Reshaping a nanobody against a Micromonospora flavin reductase

We start from a nanobody of 123 residues, modelled against a helical face and a neighboring loop of a flavin reductase from Micromonospora.

Here is the target: MNGGTRPHPASPDDHLPVTADWICSTCGADWPCATKQSRLLEEYGHDRAALGVYLASCLAAASAELRRVPVDVLQQRFTGWLPRQRRPF

And here is the starting binder: QVQLQESGGGLVQAGSSLRLACAATGSTSSLASIGWYRQAPGKQRGMVAIILIGGITLYADSVKGRFTISRDNAKNTVYLQMNSLKPEDTATYYCHAESLDSSGGILNIYEYWGQGTQVTVSS

Computed backbone of the complex, before any changes:
Amino acid sequence: MNGGTRPHPASPDDHLPVTADWICSTCGADWPCATKQSRLLEEYGHDRAALGVYLASCLAAASAELRRVPVDVLQQRFTGWLPRQRRPF
Amino acid sequence: QVQLQESGGGLVQAGSSLRLACAATGSTSSLASIGWYRQAPGKQRGMVAIILIGGITLYADSVKGRFTISRDNAKNTVYLQMNSLKPEDTATYYCHAESLDSSGGILNIYEYWGQGTQVTVSS
């Protein structure tokens, strides 16, 4: 066991964040771009807790690099697009 | 690679306390998050408590005020203090971690799971 689950090595470019700028590696939009948001919802399906933790990990990394951006703006950018749930984490 | 080992599970009566530990070994300097999920029979696995590398903690609503997650960085160990246990807390508790890899200027995240430890709370 390699110690974890990785995203599938899909033939698409994966729309991953370019570090320190946090732009999408494929389309150049702010990450997560619209395509990545849609793929994450499809990939995680009903497992919103796991998606939330994944995005929180990304947010933690982004906060260390995007130091001039207020934390509430980053929180909205990374998690504000998630469909509303009555019982979040 | 990161390896996670849980300990501290057991059978207790309602109202009791337990403390779970998760020892992390390997390439632990790149961890972005570490914490706990649980799964009861017939239920989906759910987040319990997570600590992010910046020290921010996340808790499920059902455990807020009763459970406390903490980290001992010197031992690379994360603890879950579980107080006022209820029968509905009965589950297998899994340690979970995510590590970051930014090689080549693109961020990848890997996840790791422990083997699980059983917590059973009798009424």

Every structure and outcome that follows is computed rather than measured. Numbering runs sequentially along each chain, not by an antibody scheme.

On the helical face, binder residues A32, I50, L52 and I109 rest against target S57, V53, A56 and Y54, respectively, and binder E98 hydrogen-bonds to S57. The binder's CDR3 also runs along the target's loop, where its G105 and L107 pair backbones with target T19 and P17. Binder L107 also leans on target W22, I106 on target L16, and S102 on target T19. This is our first running best, and changes carry forward only when they improve on the running best.

1. Against the running best, Y to A at position 59 is predicted to leave binding about the same. This CDR2 tyrosine only grazes target F89, and alanine has no lasting contact, so the ring seems to contribute little. We keep Y59.

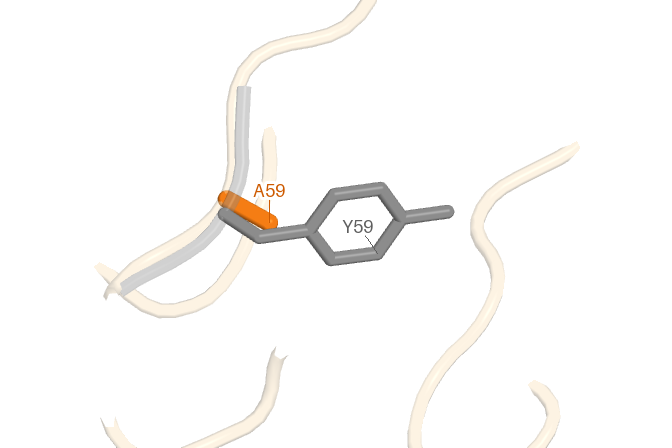
Y to A at position 59, with no target residue near enough to draw; close-ups show old side chains in gray, new ones in orange and target residues in blue. Only one of the repeated predictions is pictured each time, with dashes for its possible hydrogen bonds; the discussion ignores those that don't recur across predictions.

2. I to F at position 109 gives a binder expected to be on par with the running best. In CDR3, isoleucine meets target Y54, while phenylalanine also reaches S57 and C58, and binder M47 picks up target V53. There is apparently room for a ring, but the added contact brings no clear benefit.

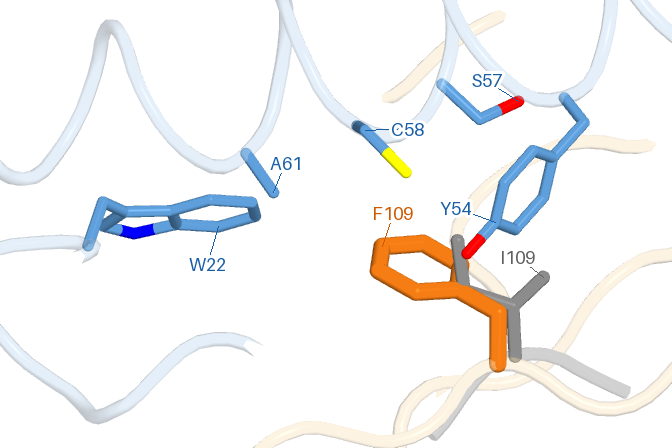
I to F at position 109, with target W22, Y54, S57, C58 and A61.

3. In the modelled complex, the design with S to A at position 33, I to Y at 50, L to Y at 52 and Y to K at 110 binds less favorably than the running best. Binder I50 and L52 in CDR2 ordinarily cover target V53 and A56, while the other two touch only lightly. The variant cannot be placed reliably. Two tyrosines may crowd the helix, but we cannot separate the four changes.

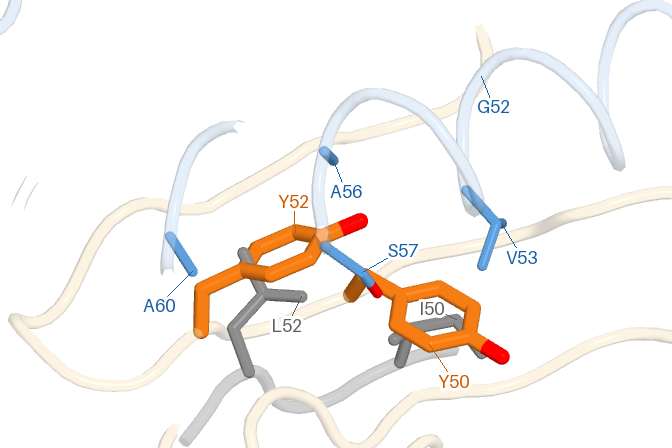
I to Y at position 50 and L to Y at 52, with target V53, A56, S57 and A60.

4. Applied together, L to F at position 58, E to V at 98, I to F at 106 and Y to K at 112 are predicted to disfavor binding. Binder L58 and Y112 have no stable contacts to lose, but E98 hydrogen-bonds to target S57, which a valine side chain cannot do, and I106 rests on target L16. With no dependable structure for the variant, the cause stays open.

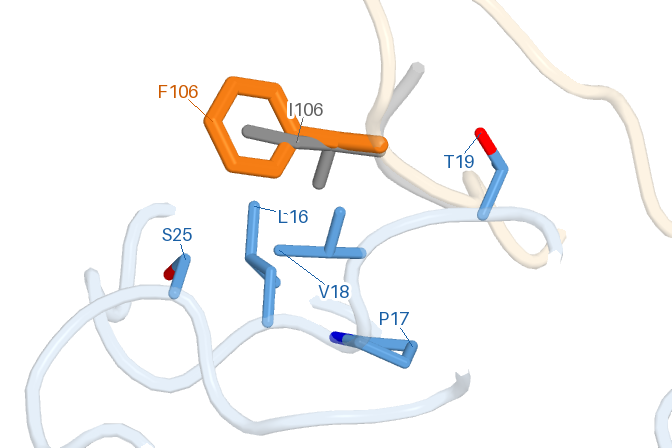
I to F at position 106, with target L16, P17, V18, T19 and S25.

5. Predicted binding under A to L at position 32 is improved. In CDR1, alanine reaches only target S57, whereas leucine spans S57 and A61, one helical turn apart. The longer nonpolar side chain plausibly covers surface that these small residues leave open. A salt bridge also appears between binder E111 and target R6. This becomes the running best.

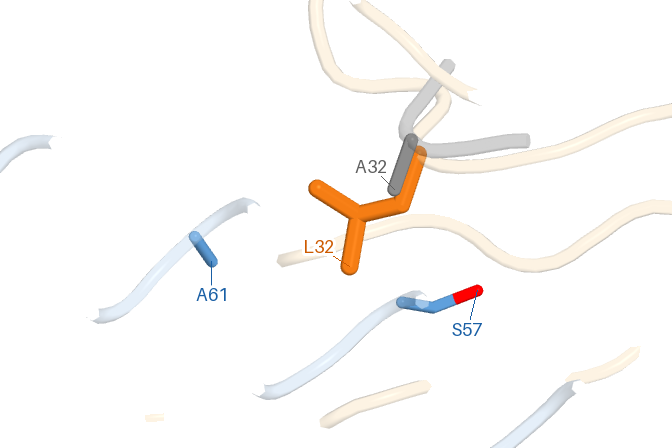
A to L at position 32, with target S57 and A61.

6. Now take I to Y at position 109 with Y to L at 110: the pair sharply weakens predicted affinity. In the running best, binder I109 lies against target Y54 and C58, and Y110 against target T5, R6 and P7. No convincing complex emerges. Since phenylalanine is tolerated at 109, burying tyrosine's hydroxyl may be costly, though losing the ring at 110 could matter too.

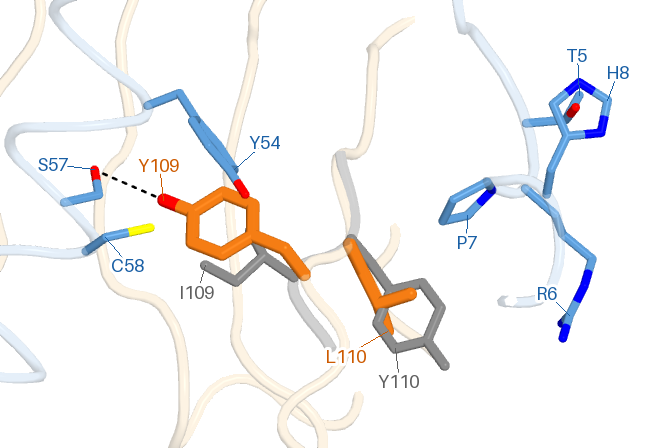
I to Y at position 109 and Y to L at 110, with target T5, R6, P7, Y54 and C58.

7. Against the running best, S to I at position 33 is predicted to make a far poorer binder. This CDR1 serine now hydrogen-bonds to target S57, and the variant has no trustworthy placement. Isoleucine removes the hydroxyl and adds branched bulk, so the site probably wants something small and polar.

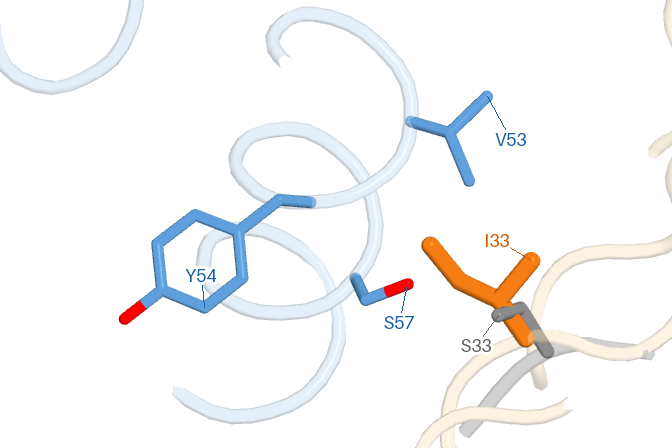
S to I at position 33, laid onto the earlier design's pose, with target V53, Y54 and S57.

8. L to W at position 32, L to N at 52, S to G at 102 and I to Y at 106 give a binder expected to be far poorer than the running best. Three aliphatic contacts are altered at once: binder L32 on target S57 and A61, L52 on target A56, and I106 on target L16. Binder S102 only brushes target T19. Excess bulk or added polarity could be responsible, but the new arrangement is too uncertain to tell.

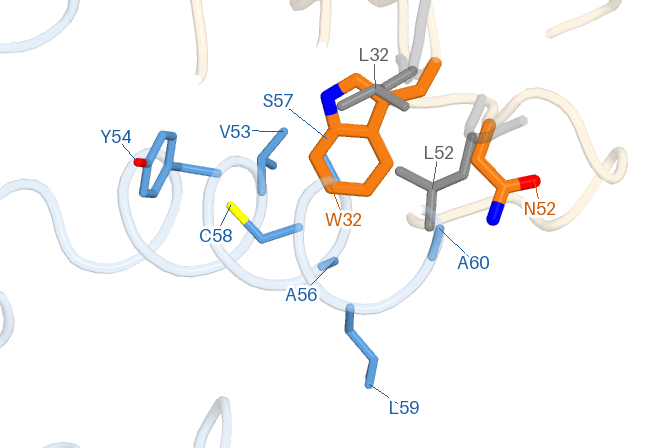
L to W at position 32 and L to N at 52, laid onto the earlier design's pose, with target V53, A56, S57 and A60.

9. As modelled, the design with E to R at position 98, S to A at 102, L to F at 107 and Y to P at 112 binds far less favorably. All four lie in CDR3. Beforehand, binder E98 meets target Y54 and S57, L107 nestles among target P17, T19 and W22, and Y112 touches target G4 and T5. Afterwards we have no reliable complex. The reversed charge, the larger ring and proline's constrained backbone are all suspects.

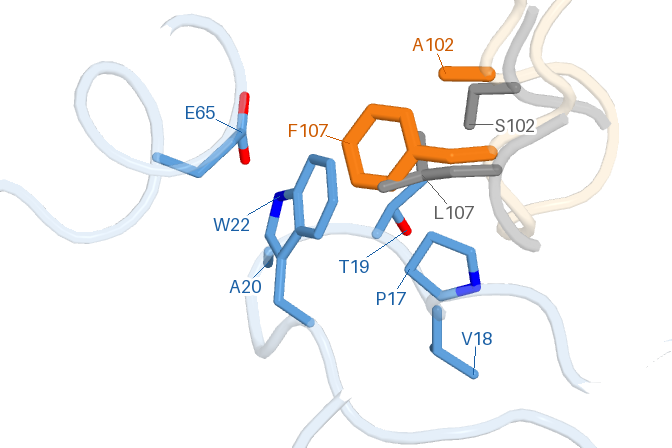
L to F at position 107 and S to A at 102, with target P17, T19, W22 and E65.

10. Applied to the running best, L to V at position 32, S to F at 33, L to V at 58 and G to L at 105 are predicted to disfavor binding strongly. The variant's placement is unresolved. Losing the hydrogen bond from binder S33 to target S57 recalls design 7. However, we also shorten the leucine that reaches target A61 and replace the glycine paired with target T19, so the blame cannot be assigned.

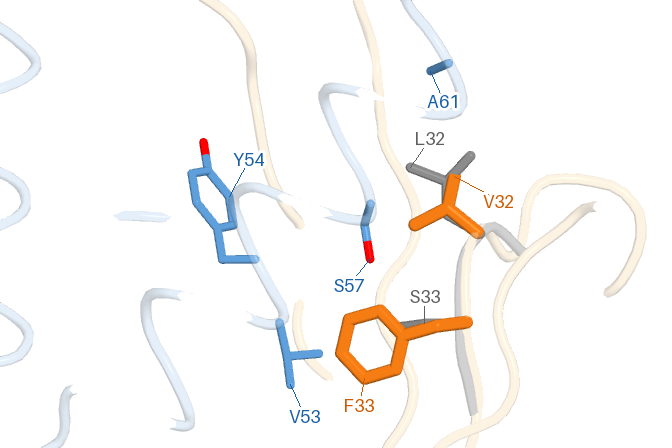
L to V at position 32 and S to F at 33, laid onto the earlier design's pose, with target V53, Y54, S57 and A61.

11. Computed binding under L to A at position 32, L to D at 52, L to P at 107 and I to Y at 109 is severely impaired. The original residues all make nonpolar contacts, and the new ones cannot be located with confidence. Proline lacks an amide hydrogen and might disrupt the backbone pairing with target P17, while aspartate would put a charge beside target A56. Neither is tested alone.

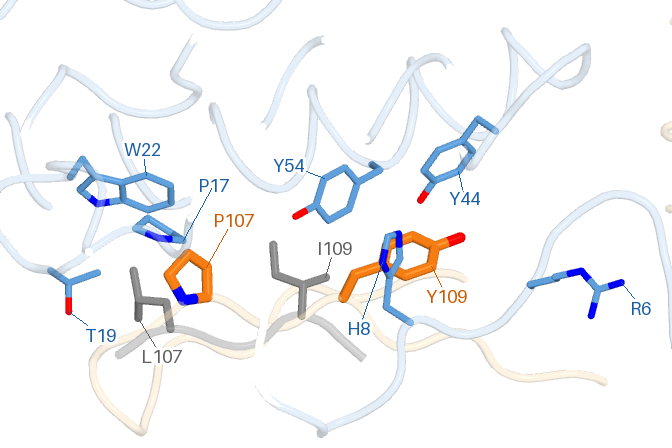
L to P at position 107 and I to Y at 109, with target P17, T19, W22, Y44 and Y54.

12. Consider L to V at position 58 with I to R at 109: together they greatly weaken predicted affinity. Binder L58 only skims target V53, whereas I109 sits against target Y54 and C58. A charge in that nonpolar site seems the likelier problem, although we have no credible structure to confirm it.

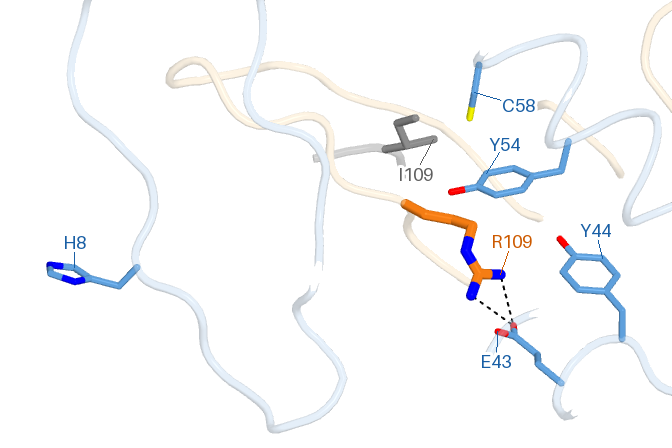
I to R at position 109, with target H8, E43, Y44, Y54 and C58.

13. Against the running best, I to V at position 50 with E to F at 98 is predicted to make a far better binder. Valine keeps the CDR2 contact with target V53. At binder position 98, glutamate touches target Y54 and hydrogen-bonds to S57; phenylalanine gives up that bond and lies against V53 and Y54. A ring plausibly suits this hydrophobic patch better than a carboxylate, though valine may share the credit. Both changes carry forward.

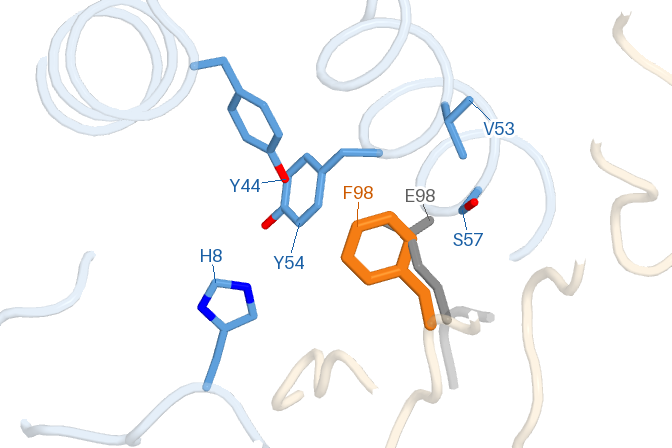
E to F at position 98, with target H8, Y44, V53, Y54 and S57.

14. S to T at position 33 gives a binder expected to be poorer than the running best. Threonine keeps the hydrogen bond to target S57 and adds packing against it, so the contacts alone do not explain the loss. Taken with isoleucine, it suggests that even one extra methyl group is unwelcome here.

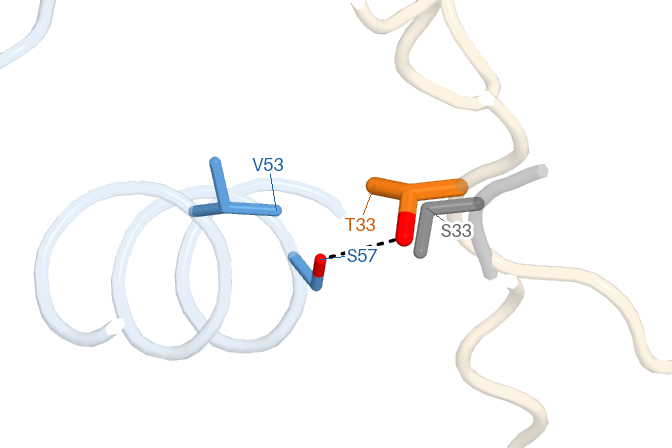
S to T at position 33, with target V53 and S57.

15. In the modelled complex, the design with I to L at position 109 binds about as favorably as the running best. Both isomers rest on target Y54 and C58, suggesting that nonpolar character matters more here than where the side chain branches. We keep I109.

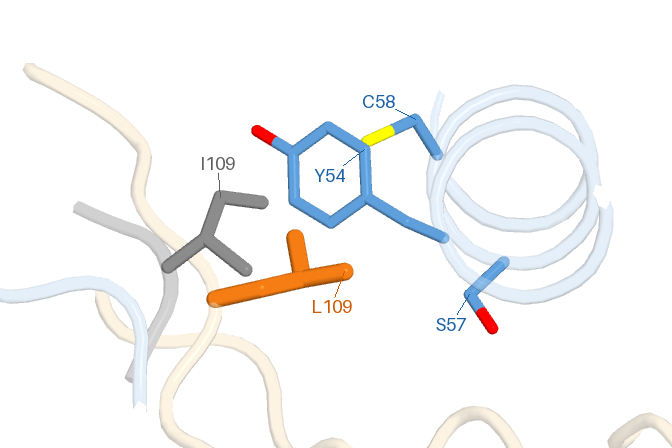
I to L at position 109, with target Y54, S57 and C58.

16. Applied together, F to M at position 98 and Y to E at 112 are predicted to disfavor binding strongly. Methionine keeps target Y54 but loses V53, and glutamate trades tyrosine's contact with target T5 for a glancing one with G4. The binder shifts, its I53 gaining target A60 and its Y110 leaving target P7. This fits a preference for a ring at 98, without isolating it.

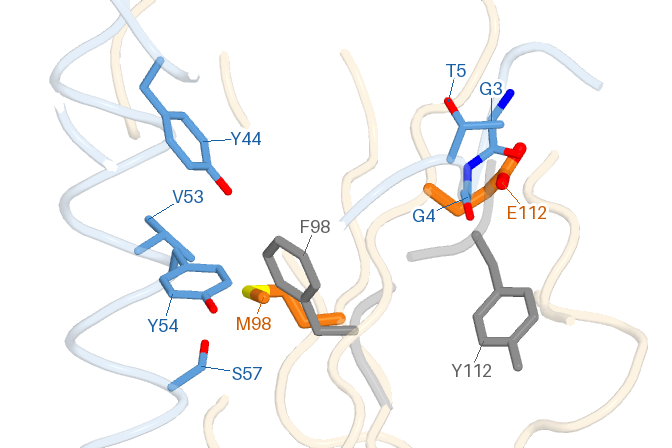
F to M at position 98 and Y to E at 112, with target G4, T5, V53 and Y54.

17. Predicted binding under G to S at position 105, I to S at 106, N to S at 108 and E to Q at 111 is impaired. The backbone bond to target T19 survives, and position 108 still just brushes target L16. Binder S106 keeps L16 but loses target S25, Q111 settles on target T5 and R6, and Y110 loses target P7. Thinner nonpolar cover on the target's loop is one possible explanation.

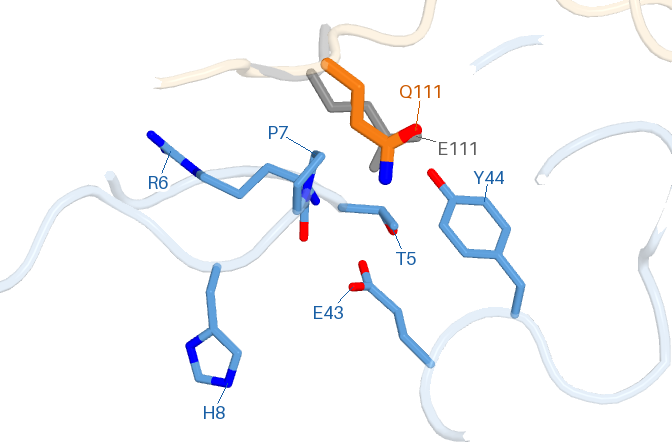
E to Q at position 111, with target T5, R6, P7 and H8.

18. Now take I to E at position 56, D to R at 101, I to L at 109 and Y to H at 110: the set improves predicted affinity. Positions 56 and 101 make no persistent contact before or after. Binder L109 adds target S57 to Y54 and C58, while H110 lets go of target P7 and H8. The binder shifts, bringing its L100 onto target A61 and its N108 onto target L16, while L107 stops packing against target P17. Leucine alone is neutral in design 15, so the gain seems to need at least one other change. All four carry forward.

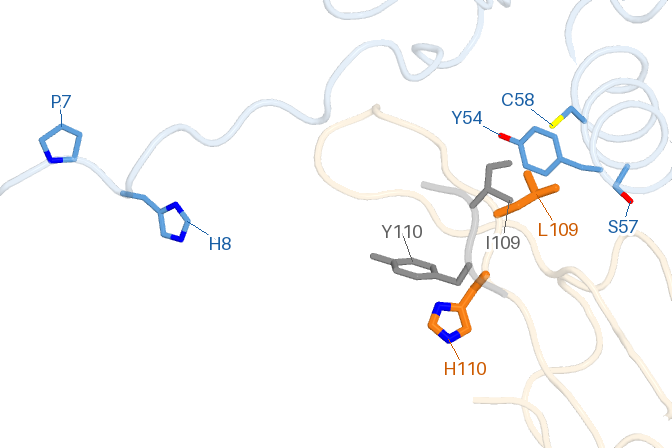
I to L at position 109 and Y to H at 110, with target P7, H8, Y54, S57 and C58.

19. Against the running best, T to I at position 28, L to A at 32, V to I at 50 and L to I at 109 are predicted to make a poorer binder. Position 28 stays clear of the target, and 50 stays on target V53. Binder A32 loses target A61, and I109 loses target S57 and C58, as the binder moves and trades contacts elsewhere. The result agrees with design 5, though position 32 need not be the only cause.

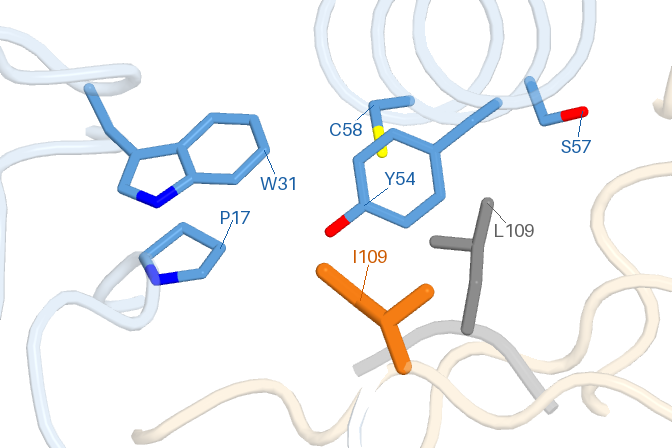
L to I at position 109, with target P17, W31, Y54, S57 and C58.

The overall best is design 18, predicted to bind far better than the start. It carries A to L at position 32, I to V at 50, I to E at 56, E to F at 98, D to R at 101, I to L at 109 and Y to H at 110.

Here is its sequence: QVQLQESGGGLVQAGSSLRLACAATGSTSSLLSIGWYRQAPGKQRGMVAVILIGGETLYADSVKGRFTISRDNAKNTVYLQMNSLKPEDTATYYCHAFSLRSSGGILNLHEYWGQGTQVTVSS

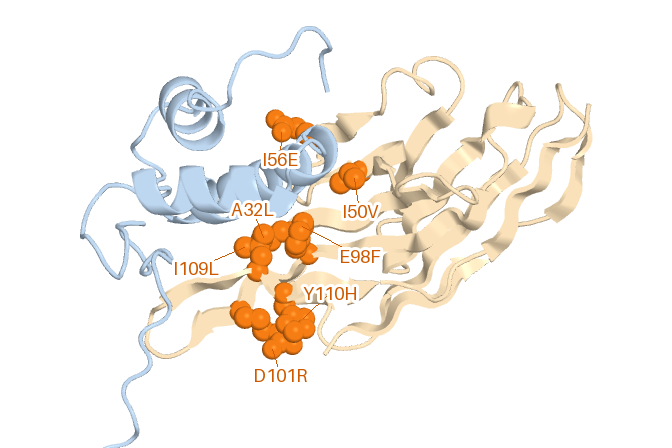
The whole final complex, with the target in pale blue, the binder in pale orange and side chains that differ from the start as orange spheres.

So what does this target want? The predictions favor nonpolar cover along its helix from V53 to A61. On the binder, that means leucine at 32 to reach target A61, phenylalanine at 98 alongside valine at 50, and a hydrophobic residue at 109, where isoleucine, leucine and phenylalanine are all tolerated. Binder M47, L52, L58 and L100 complete this surface. Amid them, position 33 favors a small serine that hydrogen-bonds to target S57.

Along the target's loop, the favored design keeps binder G105 and L107 paired with the backbone of target T19 and P17, with L107 against target W22, and I106 and N108 against target L16.

The predictions argue most directly against enlarging binder position 33. More tentatively, because those changes come in groups, they discourage charge at 98, arginine or tyrosine at 109, polar or bulky replacements at 52, and disturbing positions 105 to 107.